# Minibinder design against the S1 domain of polyribonucleotide nucleotidyltransferase

The target was the S1 motif domain of polyribonucleotide nucleotidyltransferase, an RNA-degrading enzyme, from Thermus thermophilus. The binder was a helical miniprotein of 77 residues.

Target sequence: GEIYEGTVTRITPFGAFISLFPGTEGLLHISQIAPGRVERVEDHLKVGDVIKVKVHRIDERGKIDLIRP

Starting binder sequence: SNPYAQNFTPAERRQEISDILRGLDYLVDKLKEDAISLDMAIFTLKGVEQNMDKVADLPQEVIARYQEVRQLIREKQ

The site covered a face of the target's strands and the neighboring loops. It included exposed Phe14, Phe17 and Leu27, the polar His29, and charged residues such as Arg10, Arg57, Asp59, Arg61, Lys63 and Asp65. The starting binder met this surface mainly with its first two helices.

All structures and binding outcomes here were computed from models, and none was measured. Each variant was made from the baseline, meaning the best design up to that point, and compared with it.

## 1. Gln15 to Glu and Asp19 to Ile

Both changes were in the binder's first helix. Gln15 had rested against the target's Arg10, while Asp19 had formed a salt bridge with that arginine and touched the target's Phe17. Binding was computed to be much tighter, and the pair entered the baseline.

Ile19 packed against the target's Arg10, Phe14 and Phe17. The binder's Glu15 and Glu16 both paired with Arg10, although its Lys54 now lay near that like charge. Placing a hydrocarbon side chain on the aromatic patch while nearby acids served the arginine probably helped, but neither change was tested alone.

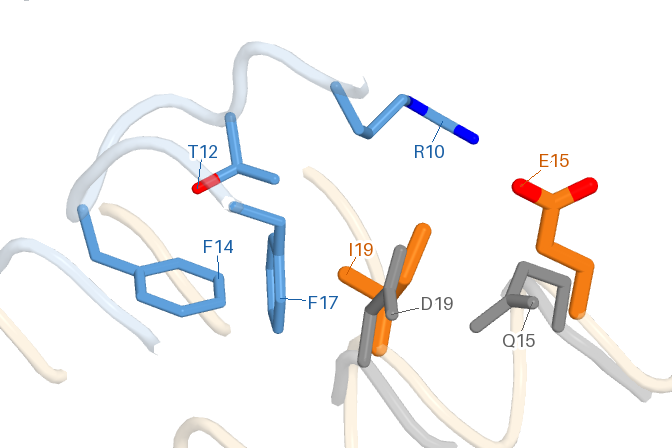
Binder changes Asp19 to Ile and Gln15 to Glu beside target Arg10, Thr12, Phe14 and Phe17, with old side chains in gray, new ones in orange and target residues in blue. Only one of the repeated predictions is pictured each time, with dashes for its possible hydrogen bonds; the text goes by what most predictions agree on, which may be fewer bonds.

## 2. Tyr26 to Gln and Glu33 to Trp

Further along the first helix, Tyr26 had lain against the target's Leu27, His29 and Asp65, and Glu33 had formed a salt bridge with its Arg57. These changes were expected to weaken the complex greatly and were dropped.

The variant had no reliable modeled placement, so its contacts could not be read. Losing the aromatic ring, losing the charge pair or adding a bulky tryptophan could each have contributed.

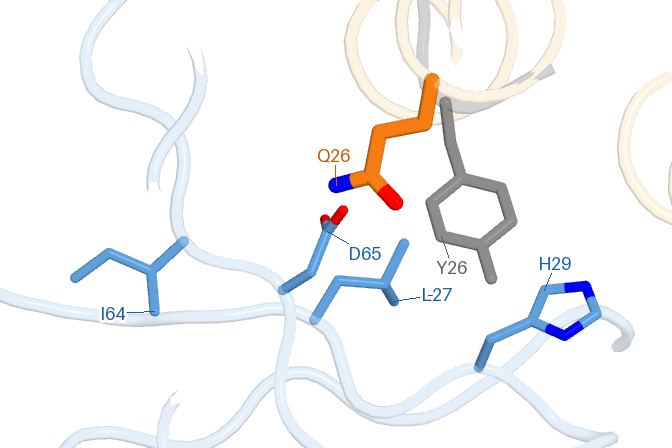
Binder Tyr26 to Gln, overlaid on the baseline pose, with target Leu27, His29, Ile64 and Asp65.

## 3. Thr44 to Tyr and Gln50 to Glu

In the binder's second helix, Thr44 had touched and hydrogen-bonded to the target's His29, and Gln50 had leaned on its Pro13. The pair was predicted to weaken binding sharply and was not kept.

Modeling gave no dependable arrangement of the complex. Tyrosine may have been too large for the space beside His29, though the new charge at position 50 could also have been responsible.

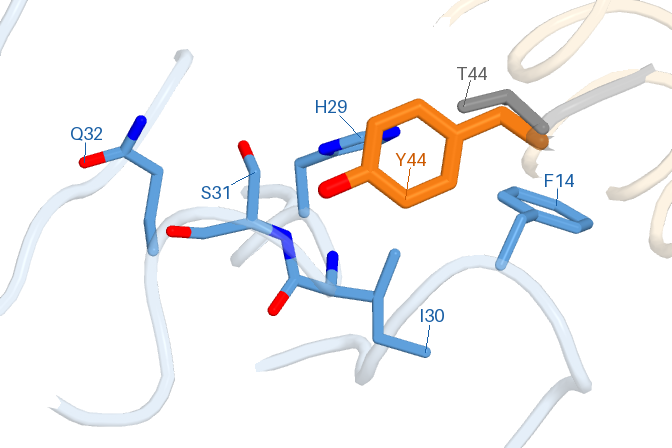
Binder Thr44 to Tyr, superimposed on the baseline pose, with target Phe14, His29, Ile30, Ser31 and Gln32.

## 4. Arg70 to Lys

Arg70, in the binder's third helix, had no consistent contact with the target. Introducing lysine left the predicted affinity about the same, and the baseline retained arginine.

Lys70 also stayed clear of the target. Exchanging one positive side chain for another away from the interface presumably altered little that mattered.

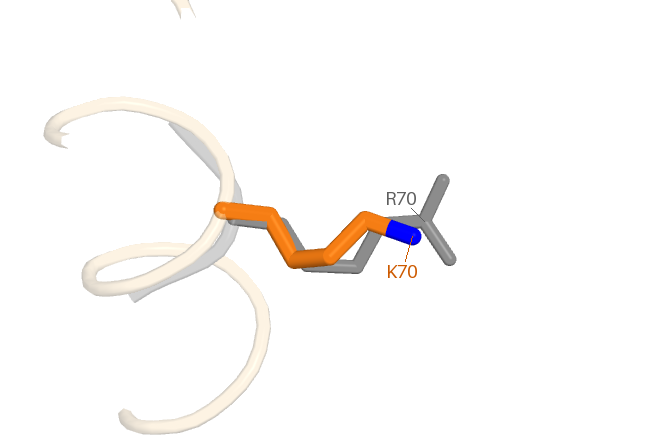
Binder Arg70 to Lys, with no target residue close enough to show.

## 5. Val48 to Ile

Val48, in the binder's second helix, had packed against the target's loop residue Phe14. The computed result for isoleucine was tighter binding, and the change was carried forward.

Ile48 met the same ring and gained no new partner. Isoleucine is branched like valine but has one more carbon, so it may have filled the space against Phe14 more fully.

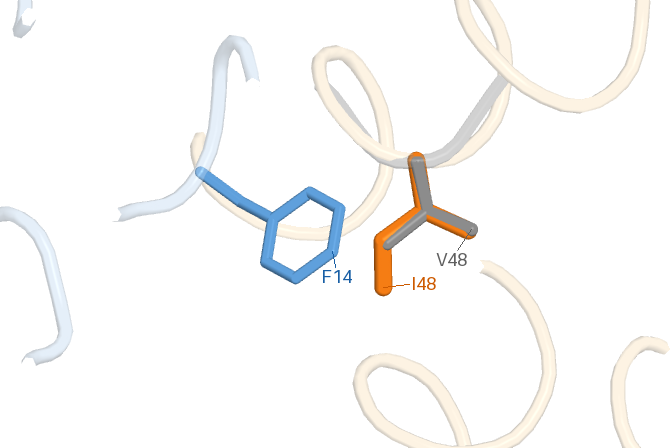
Binder Val48 to Ile next to target Phe14.

## 6. Arg22 to Tyr and Asp29 to Asn

Arg22, in the binder's first helix, had lain across the target's Phe17, Leu27 and Lys63, hydrogen-bonded to the Ile64 backbone and paired with Asp65. On the same helix, Asp29 had formed a salt bridge with the target's Arg61 but sat near its similarly charged Asp59. The changes were expected to strengthen the complex, and both joined the baseline.

Tyr22 gave up the salt bridge, kept the other contacts and added a hydrogen bond to the backbone of the target's Glu25. Asn29 touched the target's Arg57 and hydrogen-bonded to Asp59. Elsewhere, the binder's Asp25 gained a salt bridge with the target's Lys63 while nearing Asp59, and the binder's Thr44 lost its packing against His29 but kept the hydrogen bond.

A ring with a polar tip plausibly suited a nonpolar patch edged by exposed backbone, and a neutral amide could bond to an acid that had repelled aspartate. Their separate contributions remained unknown.

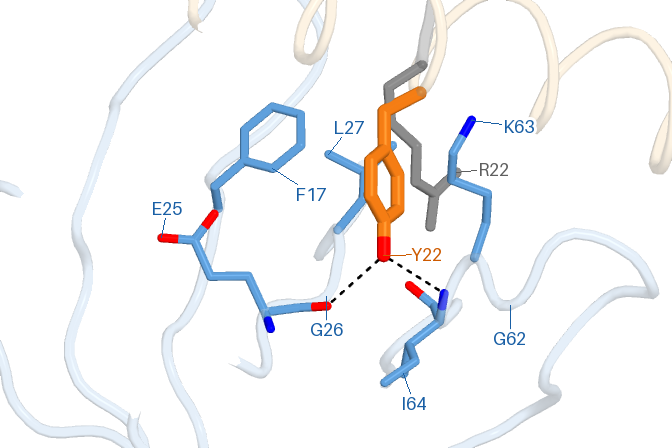
Binder Arg22 to Tyr among target Phe17, Glu25, Leu27, Lys63 and Ile64.

## 7. Glu33 to Asp and Gly47 to Lys

The binder's Glu33 had paired with the target's Arg57, while Gly47, in the second helix, had only grazed the target's Pro13 and Phe14. This combination was predicted to weaken binding greatly and was discarded.

Asp33 kept the salt bridge. Lys47 pressed against Pro13 and Phe14 and hydrogen-bonded to the backbone of the target's Glu39, and the binder's Ile19, Thr44 and Asn51 picked up further packing. The added contacts did not explain the loss. A long side chain may have crowded the loop, or the shorter acid may have reached Arg57 less comfortably.

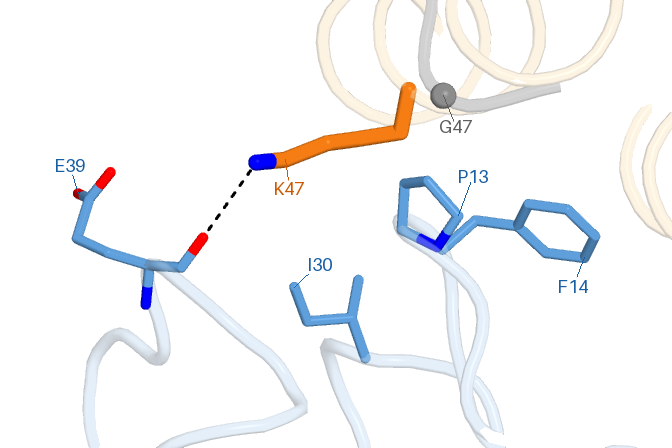
Binder Gly47 to Lys with target Pro13, Phe14, Ile30 and Glu39.

## 8. Ile48 to Val

This change restored the binder's original residue at position 48, where isoleucine had been resting on the target's Phe14. Predicted affinity stayed about level, and Ile48 remained in the baseline.

Val48 still packed against Phe14. The contacts did not show why the advantage from variant 5 failed to reappear. Isoleucine's benefit may have been modest, or dependent on the rest of the binder, which had since changed at positions 22 and 29.

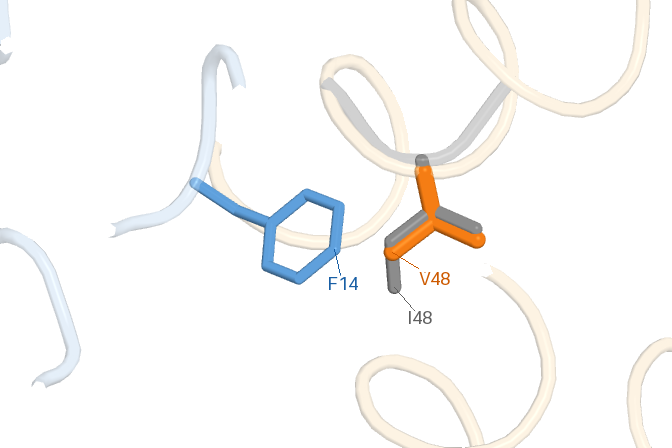
Binder Ile48 to Val next to target Phe14.

## 9. Gly47 to Ser and Asn51 to Asp

Both second-helix residues had made only glancing contact, Gly47 with the target's Pro13 and Phe14, and Asn51 with those plus Arg10 and Thr12. Binding was computed to be far weaker, so the baseline stood.

Ser47 packed against Pro13 and Phe14, while Asp51 merely brushed Phe14. The binder's Gln50 lost contact with Pro13, and its Asp25, Thr44 and Arg65 gained some packing. Together with variant 7, this suggested that a side chain at position 47 disturbed the fit against the loop. Both variants carried a second change, however, and here an acid beside a nonpolar ring could also have been costly.

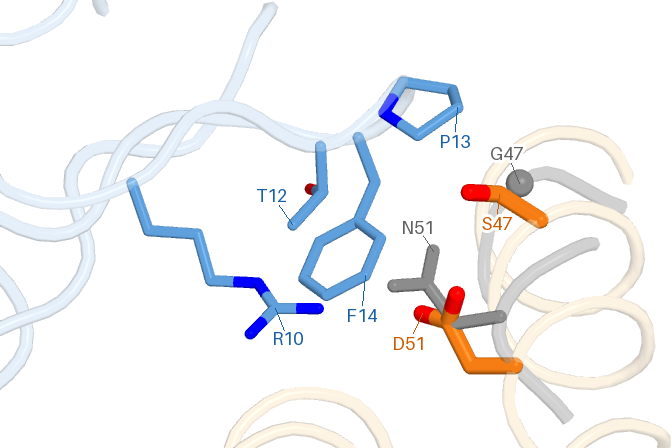
Binder Gly47 to Ser and Asn51 to Asp with target Arg10, Thr12, Pro13 and Phe14.

## 10. Tyr26 to Glu

Here only Tyr26 was replaced, the binder residue that had covered the target's Leu27, His29 and Asp65. Glutamate was expected to weaken the complex severely and was not adopted.

No trustworthy bound position emerged. The change probably removed a broad packing surface while putting a negative charge near Asp65. It also made the loss of this tyrosine a plausible contributor in variant 2.

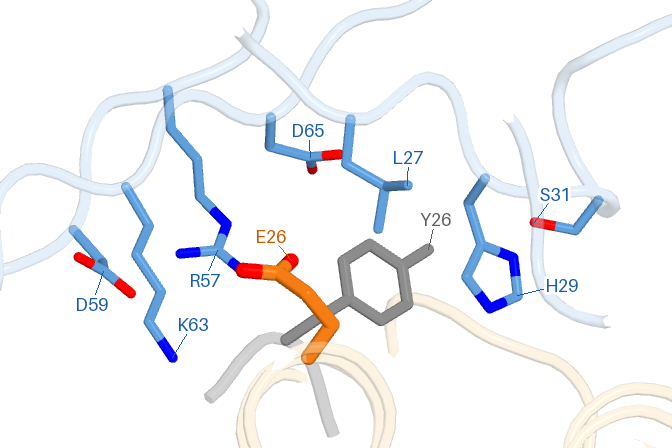
Binder Tyr26 to Glu with nearby target residues including Leu27, His29 and Asp65.

## 11. Asn29 to Arg

The binder's Asn29 had touched the target's Arg57 and hydrogen-bonded to its Asp59. Arginine was predicted to leave binding essentially unchanged, and asparagine stayed.

Arg29 formed salt bridges with the target's Asp59 and Asp65 but also lay against the positive Arg57. Attraction and repulsion may have roughly canceled on this patch of mixed charge.

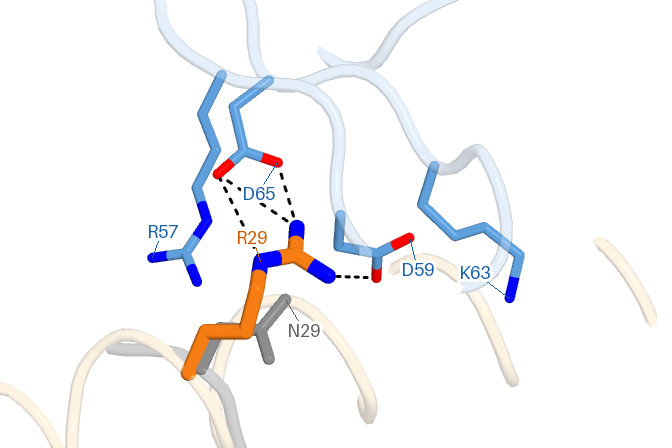
Binder Asn29 to Arg among target Arg57, Asp59, Lys63 and Asp65.

## 12. Lys30 to Gln

In the baseline, Lys30 of the binder's first helix had formed a salt bridge with the target's Asp65. Introducing glutamine kept the modeled affinity roughly where it was, and the change was not taken up.

Gln30 made no lasting contact with the target. The lost salt bridge had apparently contributed little, as is common for charge pairs exposed to water.

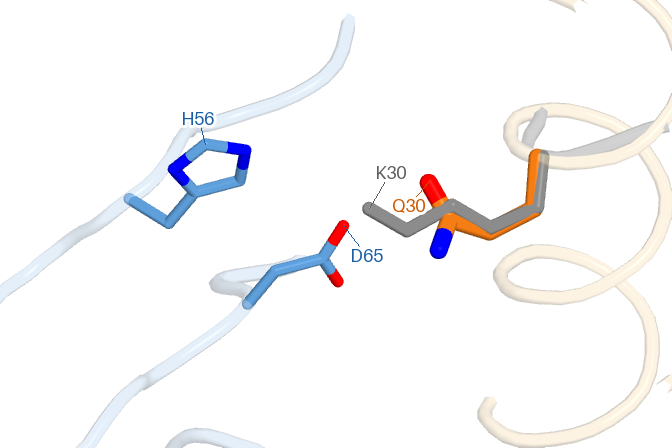
Binder Lys30 to Gln near target His56 and Asp65.

## 13. Pro3 to Asn and Gln71 to Arg

Neither Pro3, in a loop near the binder's N-terminus, nor Gln71, in its third helix, had regularly touched the target. Computed binding was about the same, and the baseline was left as it was.

Asn3 and Arg71 were likewise out of steady contact, which probably explained the lack of effect.

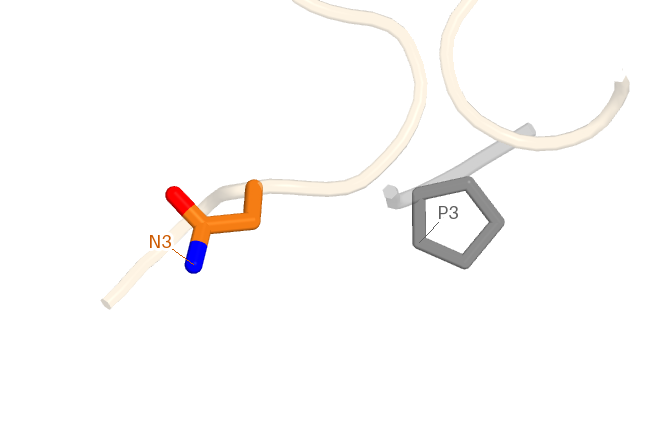
Binder Pro3 to Asn, with the earlier binder overlaid on the variant's pose and no target residue near enough to draw.

## 14. Ile19 to Leu and Tyr26 to His

In the baseline, the binder's Ile19 had packed against the target's Arg10 and Phe17, and Tyr26 against its Leu27, His29 and Asp65. The pair was expected to weaken the complex substantially and was set aside.

Both replacements kept the same partners. His26 added a hydrogen bond to Asp65, and the binder's Thr44 regained packing on His29, so the contacts alone did not account for the result. The smaller, more polar histidine may have covered Leu27 less well, or leucine's different branching may have fitted Phe17 poorly.

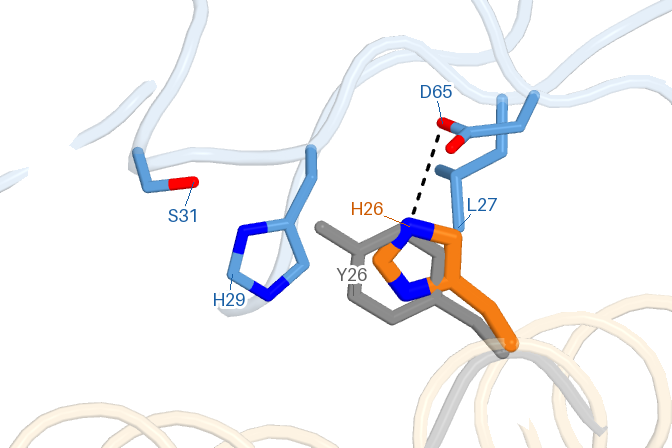
Binder Tyr26 to His with target Leu27, His29, Ser31 and Asp65.

## 15. Glu16 to Val and Ile48 to Tyr

The binder's Glu16, in the first helix, had paired with the target's Arg10, and Ile48 had sat against its Phe14. These changes were predicted to weaken binding markedly and were not retained.

The binder could not be placed on the target with confidence. Valine removed the charge that complemented Arg10, and tyrosine may have overfilled a position that accommodated valine or isoleucine. Either could have caused the drop.

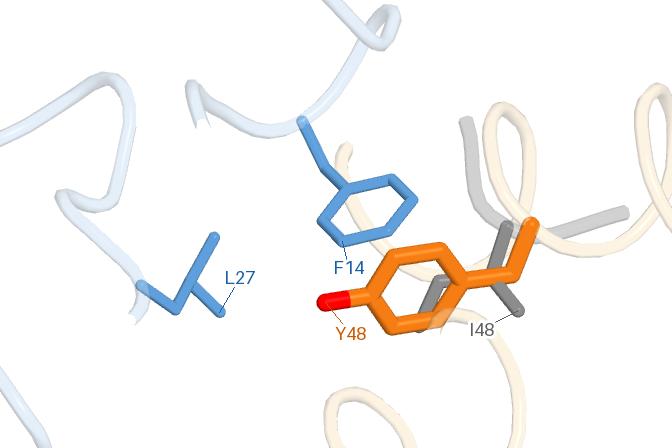
Binder Ile48 to Tyr, overlaid on the baseline pose, with target Phe14 and Leu27.

## 16. Ile19 to Lys

This change affected only the binder's Ile19, which had rested on the target's Arg10 and Phe17. Introducing lysine lowered the predicted affinity greatly, and isoleucine was kept.

The model did not settle on a credible complex. Lysine probably spoiled the nonpolar contact with Phe17 and brought a positive charge up to Arg10. The starting aspartate had also been charged, but had been able to pair with that arginine.

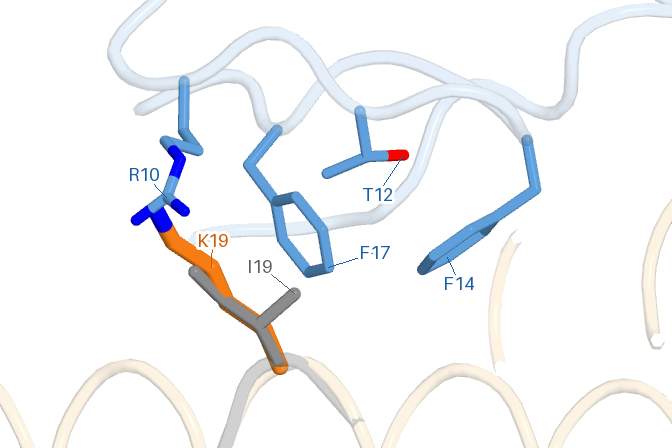
Binder Ile19 to Lys, superimposed on the baseline pose, with target Arg10, Thr12, Phe14 and Phe17.

## The resulting design

The best design overall was variant 6, which carried Gln15 to Glu, Asp19 to Ile, Arg22 to Tyr, Asp29 to Asn and Val48 to Ile. It was predicted to bind far more tightly than the starting binder, with a confidently modeled interface.

Final binder sequence: SNPYAQNFTPAERREEISIILYGLDYLVNKLKEDAISLDMAIFTLKGIEQNMDKVADLPQEVIARYQEVRQLIREKQ

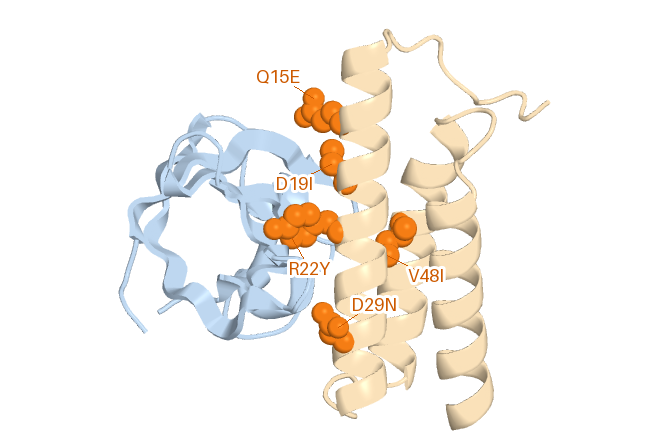
The whole final complex, with the target in pale blue, the binder in pale orange and side chains that differ from the start as orange spheres.

## What the predictions favored at this site

The predictions favored nonpolar and aromatic packing from the binder's first helix: Ile19 on the target's Phe17, Tyr22 across Phe17 and Leu27 with hydrogen bonds to the target backbone, and Tyr26 over Leu27 and His29. Every replacement of Tyr26 fared badly, though only glutamate was tested alone. On the second helix, the models favored isoleucine or valine at position 48 against the target's Phe14, and kept Thr44 bonded to His29 and Gly47 beside the loop. The binder's Met40 and Phe43 packed near the target's His29 to Ser31 but were never varied.

Around this core, the preferred design set binder acids against target bases: Glu16 with Arg10, Asp25 with Arg61 and Lys63, and Glu33 with Arg57. Binder position 29 accepted asparagine or arginine, position 30 did not need its salt bridge, and the changes at positions 3, 70 and 71 made little difference.

The clearest things to avoid, by prediction, were lysine at binder position 19 and glutamate at position 26, each replacing a packing residue with a charge beside a like charge on the target. Tyrosine at position 44 or 48 and a side chain at position 47 also looked unfavorable, although that evidence came only from paired changes.